# Mutating a minibinder against a Caudoviricetes methyltransferase

The target was a methyltransferase from Caudoviricetes.

Target sequence: MKAFIELNSATPEKLGERVLIDVMSIVSVSEDRECTWVDLSSGAGHYVTQTVDYIFEKMEKAFAHLDS

Starting binder: FEFEIRYDKEKDIIAIYSPDGKPHYIELTPEIRRKSIERVKKFSGLPKESVEIQYAYQNFKSGSPHFQAAENGRELLEFYRAFKKAIKELEAEQ

Co-folded model of the target and the binder:
């Protein structure tokens, strides 16, 4: 079973678009001012509007769901 | 979306669908499972003195929080938890 979190793209061409990210794939989060770069284990990356703290809070809930 | 991940419980295989639509298969061997567990333990309970925590604290103080793990999201979350636990002590030393 997989758990996903929903974030919103900060890329100008896709601004506000929903992005579903597998929480197991997240290997780096880096906040710079108003945006956060999320690196995935695949090598892909996403610029998102959420903060690092928001992303980790969502990850914690998603992993708790997987472990329940 | 950059990719889609599906887990086949019966075959213990992870299928990753790239933008070209072709799946890429990762077999979960006992060794890969063991390595994942060891990686999570590496970051669990990191002390405030560790290089990892000190680096994360410098980035946090500069207003650009940065958390990096080599392998997976469980490892990354354990790092963040260790950081949050340690930050109270680091700031008290100021």
């Amino acid at each position: 079973m997989k758990a996903f979190i929903e974030l919103n793209s900060a890329t100008p061409e896709k601004l506000g678009e929903r992005v579903l990210i597998d929480v197991m794939s997240i290997v780096s989060v880096s906040e710079d001012r108003e945006c956060t770069w999320v690196d995935l284990s695949s090598g892909a990356g996403h610029y998102v509007t959420q903060t690092v703290d928001y992303i980790f809070e969502k990850m914690e809930k998603a992993f708790a769901h997987l472990d329940s | 979306f950059e990719f889609e991940i599906r887990y086949d419980k019966e075959k213990d295989i992870i299928a990753i669908y790239s933008p070209d639509g072709k799946p890429h298969y990762i077999e979960l061997t006992p060794e890969i499972r063991r390595k994942s567990i060891e990686r999570v333990k590496k970051f669990s309970g990191l002390p405030k003195e560790s290089v990892e925590i000190q680096y994360a604290y410098q980035n946090f103080k500069s207003g650009s929080p940065h958390f990096q793990a080599a392998e997976n999201g469980r490892e990354l979350l354990e790092f963040y938890r260790a950081f949050k636990k340690a930050i109270k002590e680091l700031e008290a030393e100021q």

All structures and outcomes here came from computational prediction rather than measurement, so real binding may differ.

## Step 1: p.Ser36Ile/p.Phe67Tyr

The predicted effect of p.Ser36Ile/p.Phe67Tyr in the binder was strongly positive, and this variant became the parent, the design on which further mutations were made. Position 36, in the first helix, had no stable target contact before or after. In the binding loop, Tyr67 kept the backbone hydrogen bond to target Val29 and still lay against target Val52 and Phe56. Elsewhere, binder Phe1 met target Asp53, binder Arg6 formed a salt bridge with target Glu31, and binder His66 hydrogen-bonded to target Ser28. The wider interface may explain the gain, but neither mutation can be credited alone.

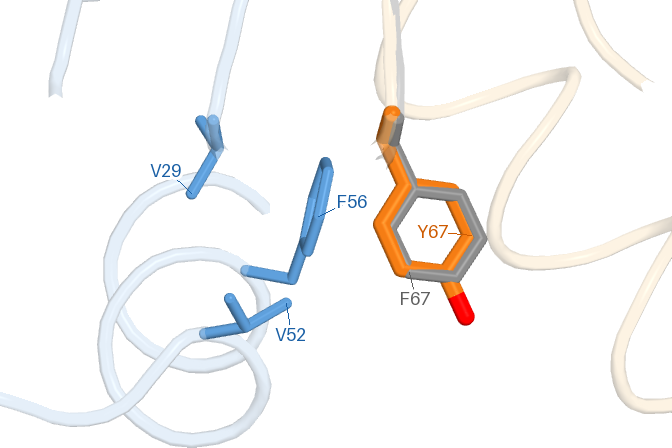
Binder p.Phe67Tyr, with the old side chain in gray, the new one in orange, and target Val29, Val52 and Phe56 in blue. Each close-up shows one of several predicted models, with close polar atoms joined by dashes; the discussion ignores those that don't recur across predictions.

## Step 2: p.Arg74Phe

The p.Arg74Phe variant was expected to be a weaker binder than the parent. From the binder's third helix, Arg74 had rested against target Met24 and Phe63 and formed a salt bridge with target Asp67. Phenylalanine kept only the Phe63 contact. Arginine probably suited this spot because it offers both a long aliphatic stem and a charged tip.

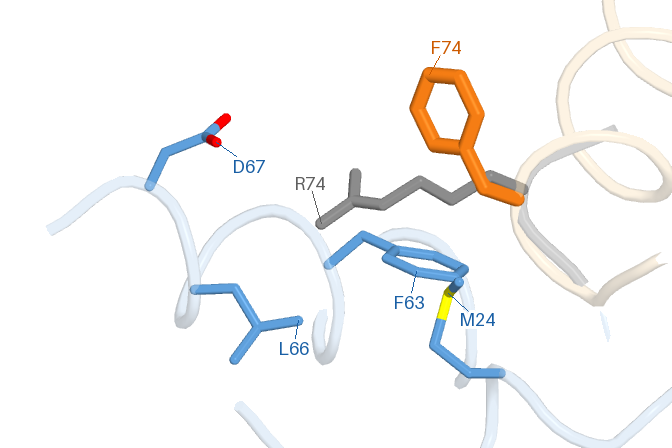
Binder p.Arg74Phe with target Met24, Phe63, Leu66 and Asp67.

## Step 3: p.Pro65Ser/p.Tyr67Phe

With p.Pro65Ser/p.Tyr67Phe, the modelled interface deteriorated sharply. In the loop, Ser65 gained a backbone hydrogen bond to target Glu31, and Phe67 kept the tyrosine's contacts. However, binder Phe1 and Lys84 both let go of target Asp53, and binder His66 lost its bond to target Ser28. Losing proline's rigidity, tyrosine's hydroxyl or both could have been responsible.

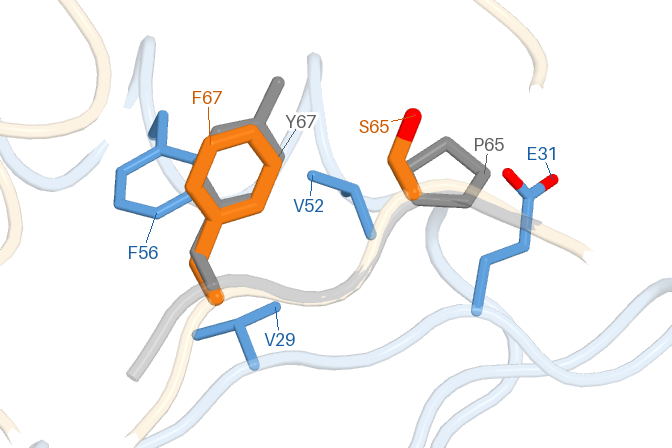
Binder p.Pro65Ser/p.Tyr67Phe with target Val29, Glu31, Val52 and Phe56.

## Step 4: p.Tyr80His

The mutation p.Tyr80His was predicted to be highly deleterious. Tyr80, in the third helix, had hydrogen-bonded to target Asp53 while its ring leaned on target Phe56. Histidine kept the ring contact but lost the bond, plausibly because it is too short to reach. Binder Tyr67 also parted from target Val52, amid other rearrangements that brought binder Ala70 onto target Val27.

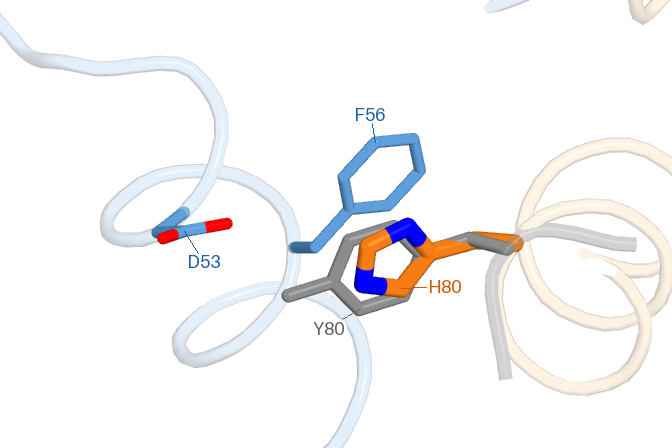
Binder p.Tyr80His beside target Asp53 and Phe56.

## Step 5: p.Glu71Gln

For p.Glu71Gln, the predicted effect was negative. Both the old and the new loop residue only grazed target Val27, but binder Ala69 lost its backbone hydrogen bond to that valine. Removing the charge may have altered how the loop sat, although the direct contacts of position 71 offered no explanation.

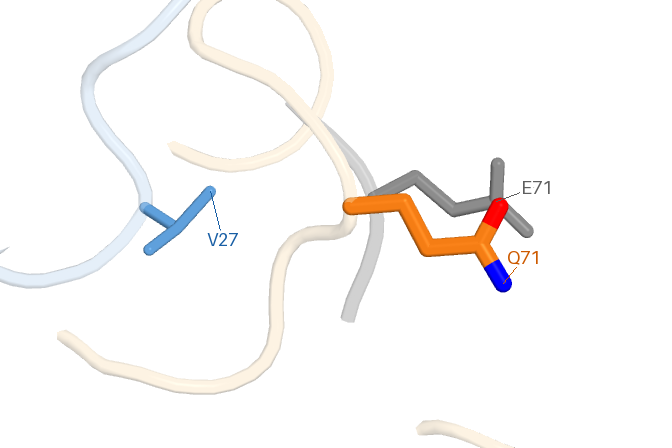
Binder p.Glu71Gln near target Val27.

## Step 6: p.Tyr67Ile/p.Ala69Ser

A weaker binder was expected from p.Tyr67Ile/p.Ala69Ser. Ile67 held none of the tyrosine's contacts with target Val29, Val52 and Phe56, and Ser69 lost the backbone bond to target Val27. The binder shifted, bringing its Glu4 and Ile5 to target Asp53 and its Phe1 to target Phe56. A branched isoleucine may be a poor substitute for a flat ring here, but its effect could not be separated from the serine's.

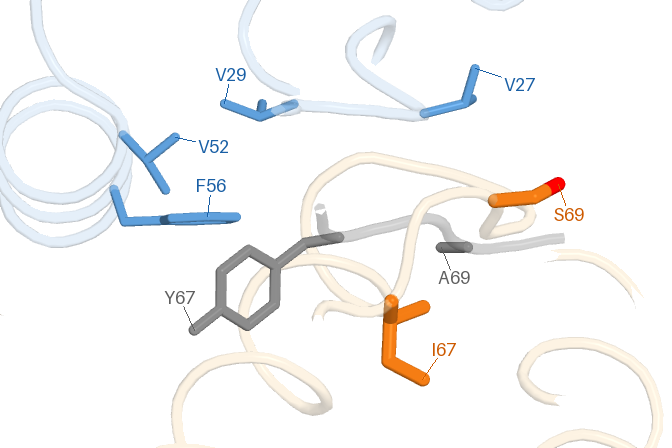
Binder p.Tyr67Ile/p.Ala69Ser with target Val27, Val29, Val52 and Phe56.

## Step 7: p.Phe1Tyr/p.Ala69Asp

The pair p.Phe1Tyr/p.Ala69Asp was predicted to be deleterious. At the binder's N-terminus, Tyr1 gave up the contact with target Asp53 and only brushed target Glu57. Asp69 lost the backbone bond to target Val27, which binder Ala70 now touched. A carboxylate may be unwelcome beside a nonpolar valine, though this step did not isolate it.

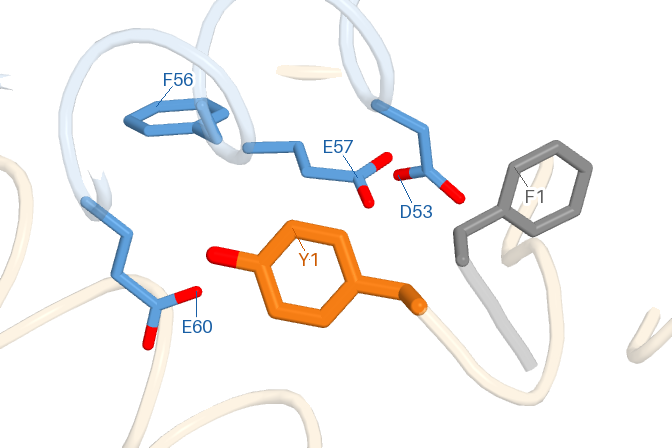
Binder p.Phe1Tyr with target Asp53, Phe56, Glu57 and Glu60.

## Step 8: p.Leu77Gln/p.Tyr80Lys

Introducing p.Leu77Gln/p.Tyr80Lys had a strongly negative predicted effect. In the parent's third helix, Leu77 had nestled against target Phe56, Glu60 and Phe63, while Tyr80 engaged target Asp53 and Phe56. The variant could not be placed reliably on the target, so its contacts were unknown. Flexible polar side chains were presumably a poor match for this aromatic patch.

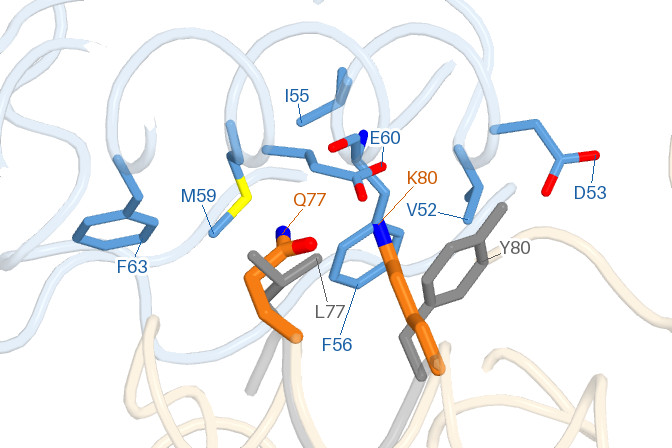
Binder p.Leu77Gln/p.Tyr80Lys laid onto the parent's pose, with target Val52, Asp53, Ile55, Phe56, Met59, Glu60 and Phe63.

## Step 9: p.Asn72Ile

The p.Asn72Ile variant was expected to be a much weaker binder. Asn72 had touched target Met24 from the loop just before the third helix, and with isoleucine no trustworthy binding arrangement emerged. Asparagine can adopt turn geometries that isoleucine tolerates poorly, so it may have helped position binder Gly73 for backbone hydrogen bonds to target Met24 and Ile26.

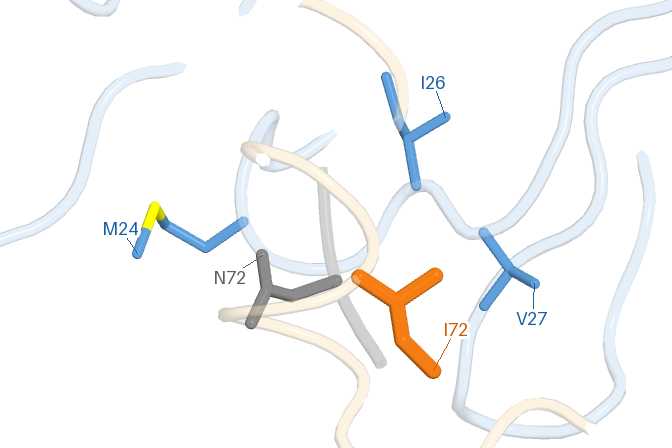
Binder p.Asn72Ile with target Met24, Ile26 and Val27.

## Step 10: p.Arg6Pro/p.Arg81Ala

The modelled interface deteriorated greatly with p.Arg6Pro/p.Arg81Ala. Arg6, in the first strand, had formed a salt bridge with target Glu31, as had Arg81, in the third helix, with target Glu60. Neither replacement kept a lasting contact, and the binder moved on the target. The lost charge pairs may have mattered, but proline also lacks a backbone NH and could have disrupted the strand.

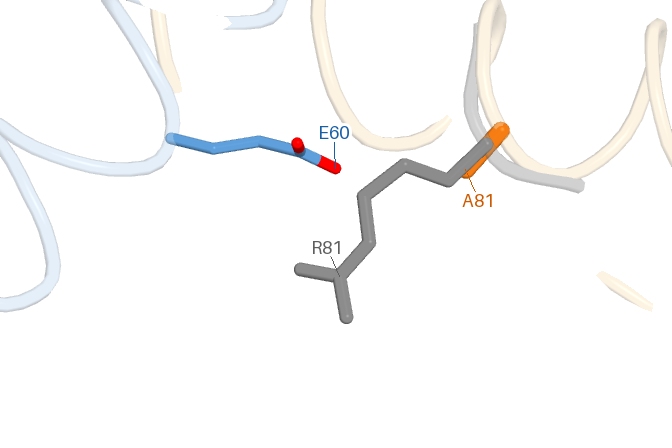
Binder p.Arg81Ala opposite target Glu60.

## Step 11: p.Ala69Met

The mutation p.Ala69Met was predicted to be highly beneficial, and it was carried forward in the new parent. Met69 made the same backbone hydrogen bond to target Val27 as alanine, while binder His66 lost its bond to target Ser28, so the contacts did not explain the gain. A longer nonpolar side chain might shelter the backbone pairing. That would fit the poorer results with serine and aspartate, although both had come with another mutation.

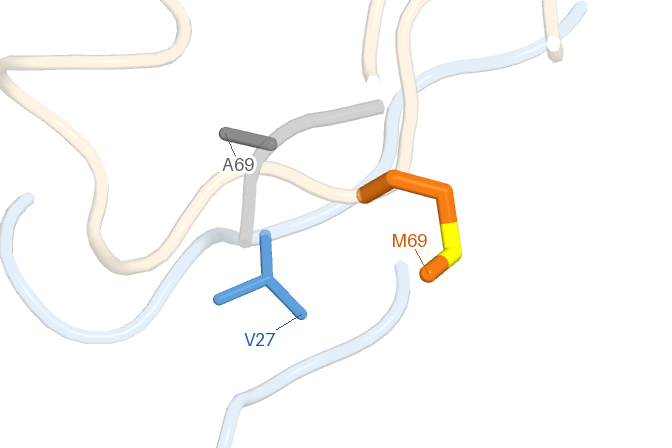
Binder p.Ala69Met beside target Val27.

## Step 12: p.Phe1Met/p.Pro65Gly

Against the new parent, the predicted effect of p.Phe1Met/p.Pro65Gly was strongly negative. Met1 lost the contact with target Asp53, and Gly65 lost proline's faint touch on target Val29. Nearby, binder Ser64 and His66 drew away from target Glu31 and Ser30, respectively, and binder Tyr67 lost its backbone bond to Val29, though new contacts formed with target Val27 and Glu60. Glycine may have loosened a loop that proline had braced, but it was not tested alone.

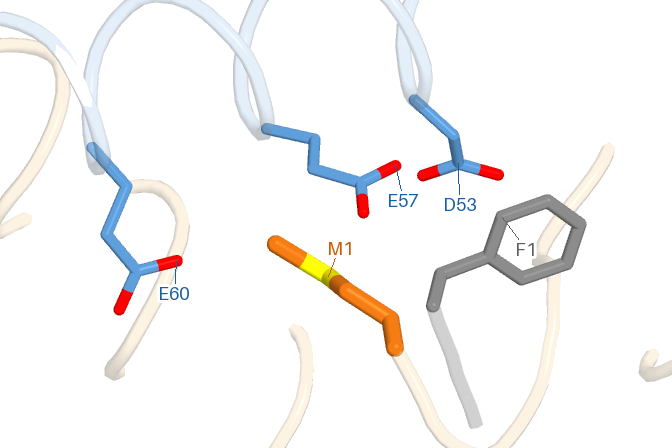
Binder p.Phe1Met with target Asp53, Glu57 and Glu60.

## Step 13: p.Ala70Ser

With p.Ala70Ser, the design was expected to be a weaker binder. Alanine and serine alike only skimmed target Val27, leaving no clear cause in the contacts. One possibility is that this stretch of the binder's loop favored a nonpolar side chain over a hydroxyl.

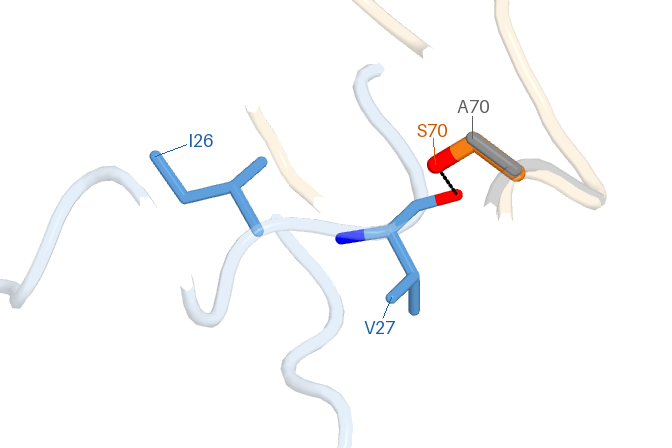
Binder p.Ala70Ser near target Ile26 and Val27.

## Step 14: p.Leu77Phe

The mutation p.Leu77Phe was predicted to be neutral, and the parent was retained. Like leucine, Phe77 sat against target Met59, Glu60 and Phe63, suggesting room for either bulky hydrophobic residue. Binder Phe1 moved from target Asp53 to Glu57, binder Arg74 left target Met24, and binder Arg81 lost its salt bridge, with little net effect.

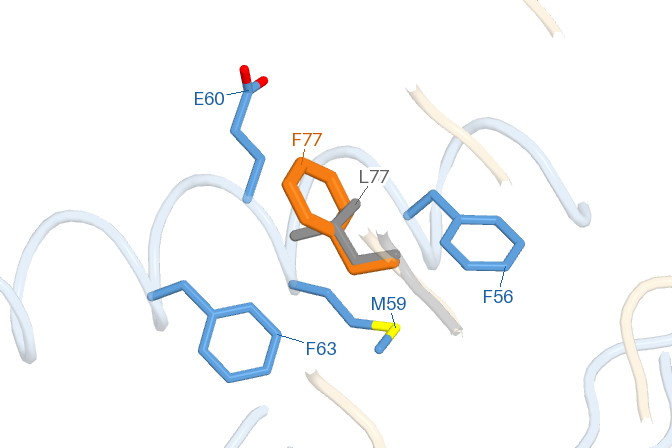
Binder p.Leu77Phe with target Phe56, Met59, Glu60 and Phe63.

## Step 15: p.Phe1Asn

The predicted effect of p.Phe1Asn was negligible, and it was not kept. Asn1 made no persistent contact where phenylalanine had touched target Asp53, so that interaction appeared dispensable. This hinted that the mutations at binder positions 69 and 65 had mattered more than those at position 1 in steps 7 and 12.

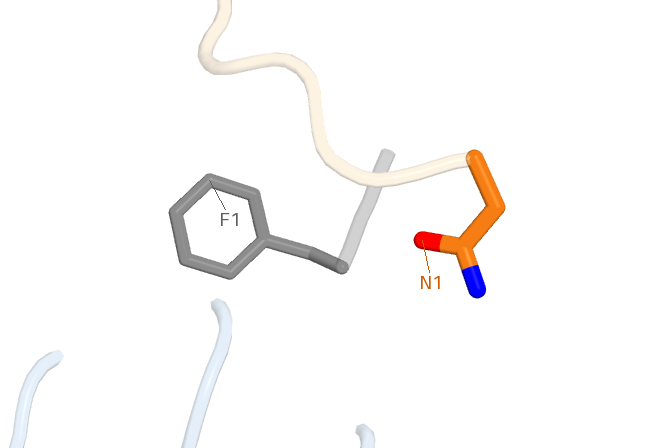
Binder p.Phe1Asn with the parent laid onto the new pose and no target residue close enough to be drawn.

## Step 16: p.Arg81Leu

After p.Arg81Leu, the modelled interface was about as good as before, so the parent stayed. Leu81 still touched target Glu60 but could not form a salt bridge, and binder Met69 lost its backbone bond to target Val27. The charge at position 81 thus seemed optional. The decline in step 10 may instead have come from the proline or from alanine's small size.

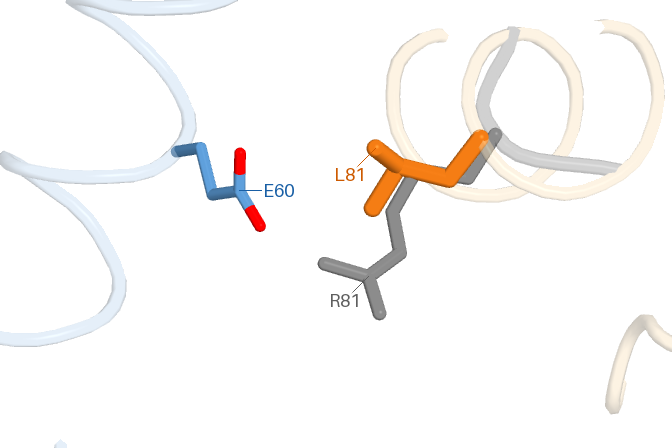
Binder p.Arg81Leu opposite target Glu60.

## The resulting design: p.Ser36Ile/p.Phe67Tyr/p.Ala69Met

The best design overall came from step 11. Its interface was modelled with confidence, and it was expected to be a much stronger binder than the starting design.

Final binder: FEFEIRYDKEKDIIAIYSPDGKPHYIELTPEIRRKIIERVKKFSGLPKESVEIQYAYQNFKSGSPHYQMAENGRELLEFYRAFKKAIKELEAEQ

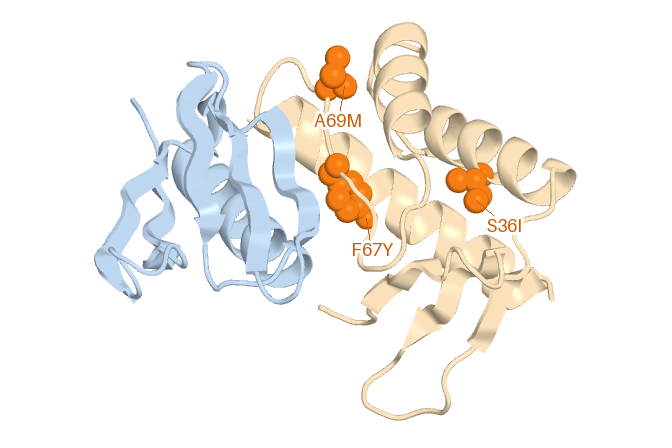
The whole final complex, with the target in pale blue, the binder in pale orange, and the side chains from p.Ser36Ile/p.Phe67Tyr/p.Ala69Met as orange spheres.

## What this target wants from a binder

The predictions favored a binder loop that paired its backbone with the target strand at Val27 and Val29. The preferred loop had Tyr67, whose ring covered target Val52 and Phe56, and the long, nonpolar Met69, the only gain traced to a single mutation. Binder Ala70, Glu71 and especially Asn72 were worth keeping, as probably was Pro65, perhaps for the loop's shape.

The binder's third helix carried the other main part of the interface. Gly73 bonded to the target backbone, Leu76 lay between the target strand and Phe56, and either leucine or phenylalanine served at position 77. Around this hydrophobic core, the predictions favored side chains combining nonpolar contact with a polar tip: Arg74 reaching target Asp67, and Tyr80 reaching target Asp53. Binder positions 1 and 81 were more forgiving, accepting asparagine and leucine, respectively.

In the binder, the predictions argued most firmly against Ile72 and His80, and also against Ser70, Gln71 and Phe74. With less certainty, because the mutations came in pairs, they disfavored proline in the first strand, serine or glycine at 65, isoleucine at 67, small polar or acidic residues at 69, and glutamine at 77 together with lysine at 80.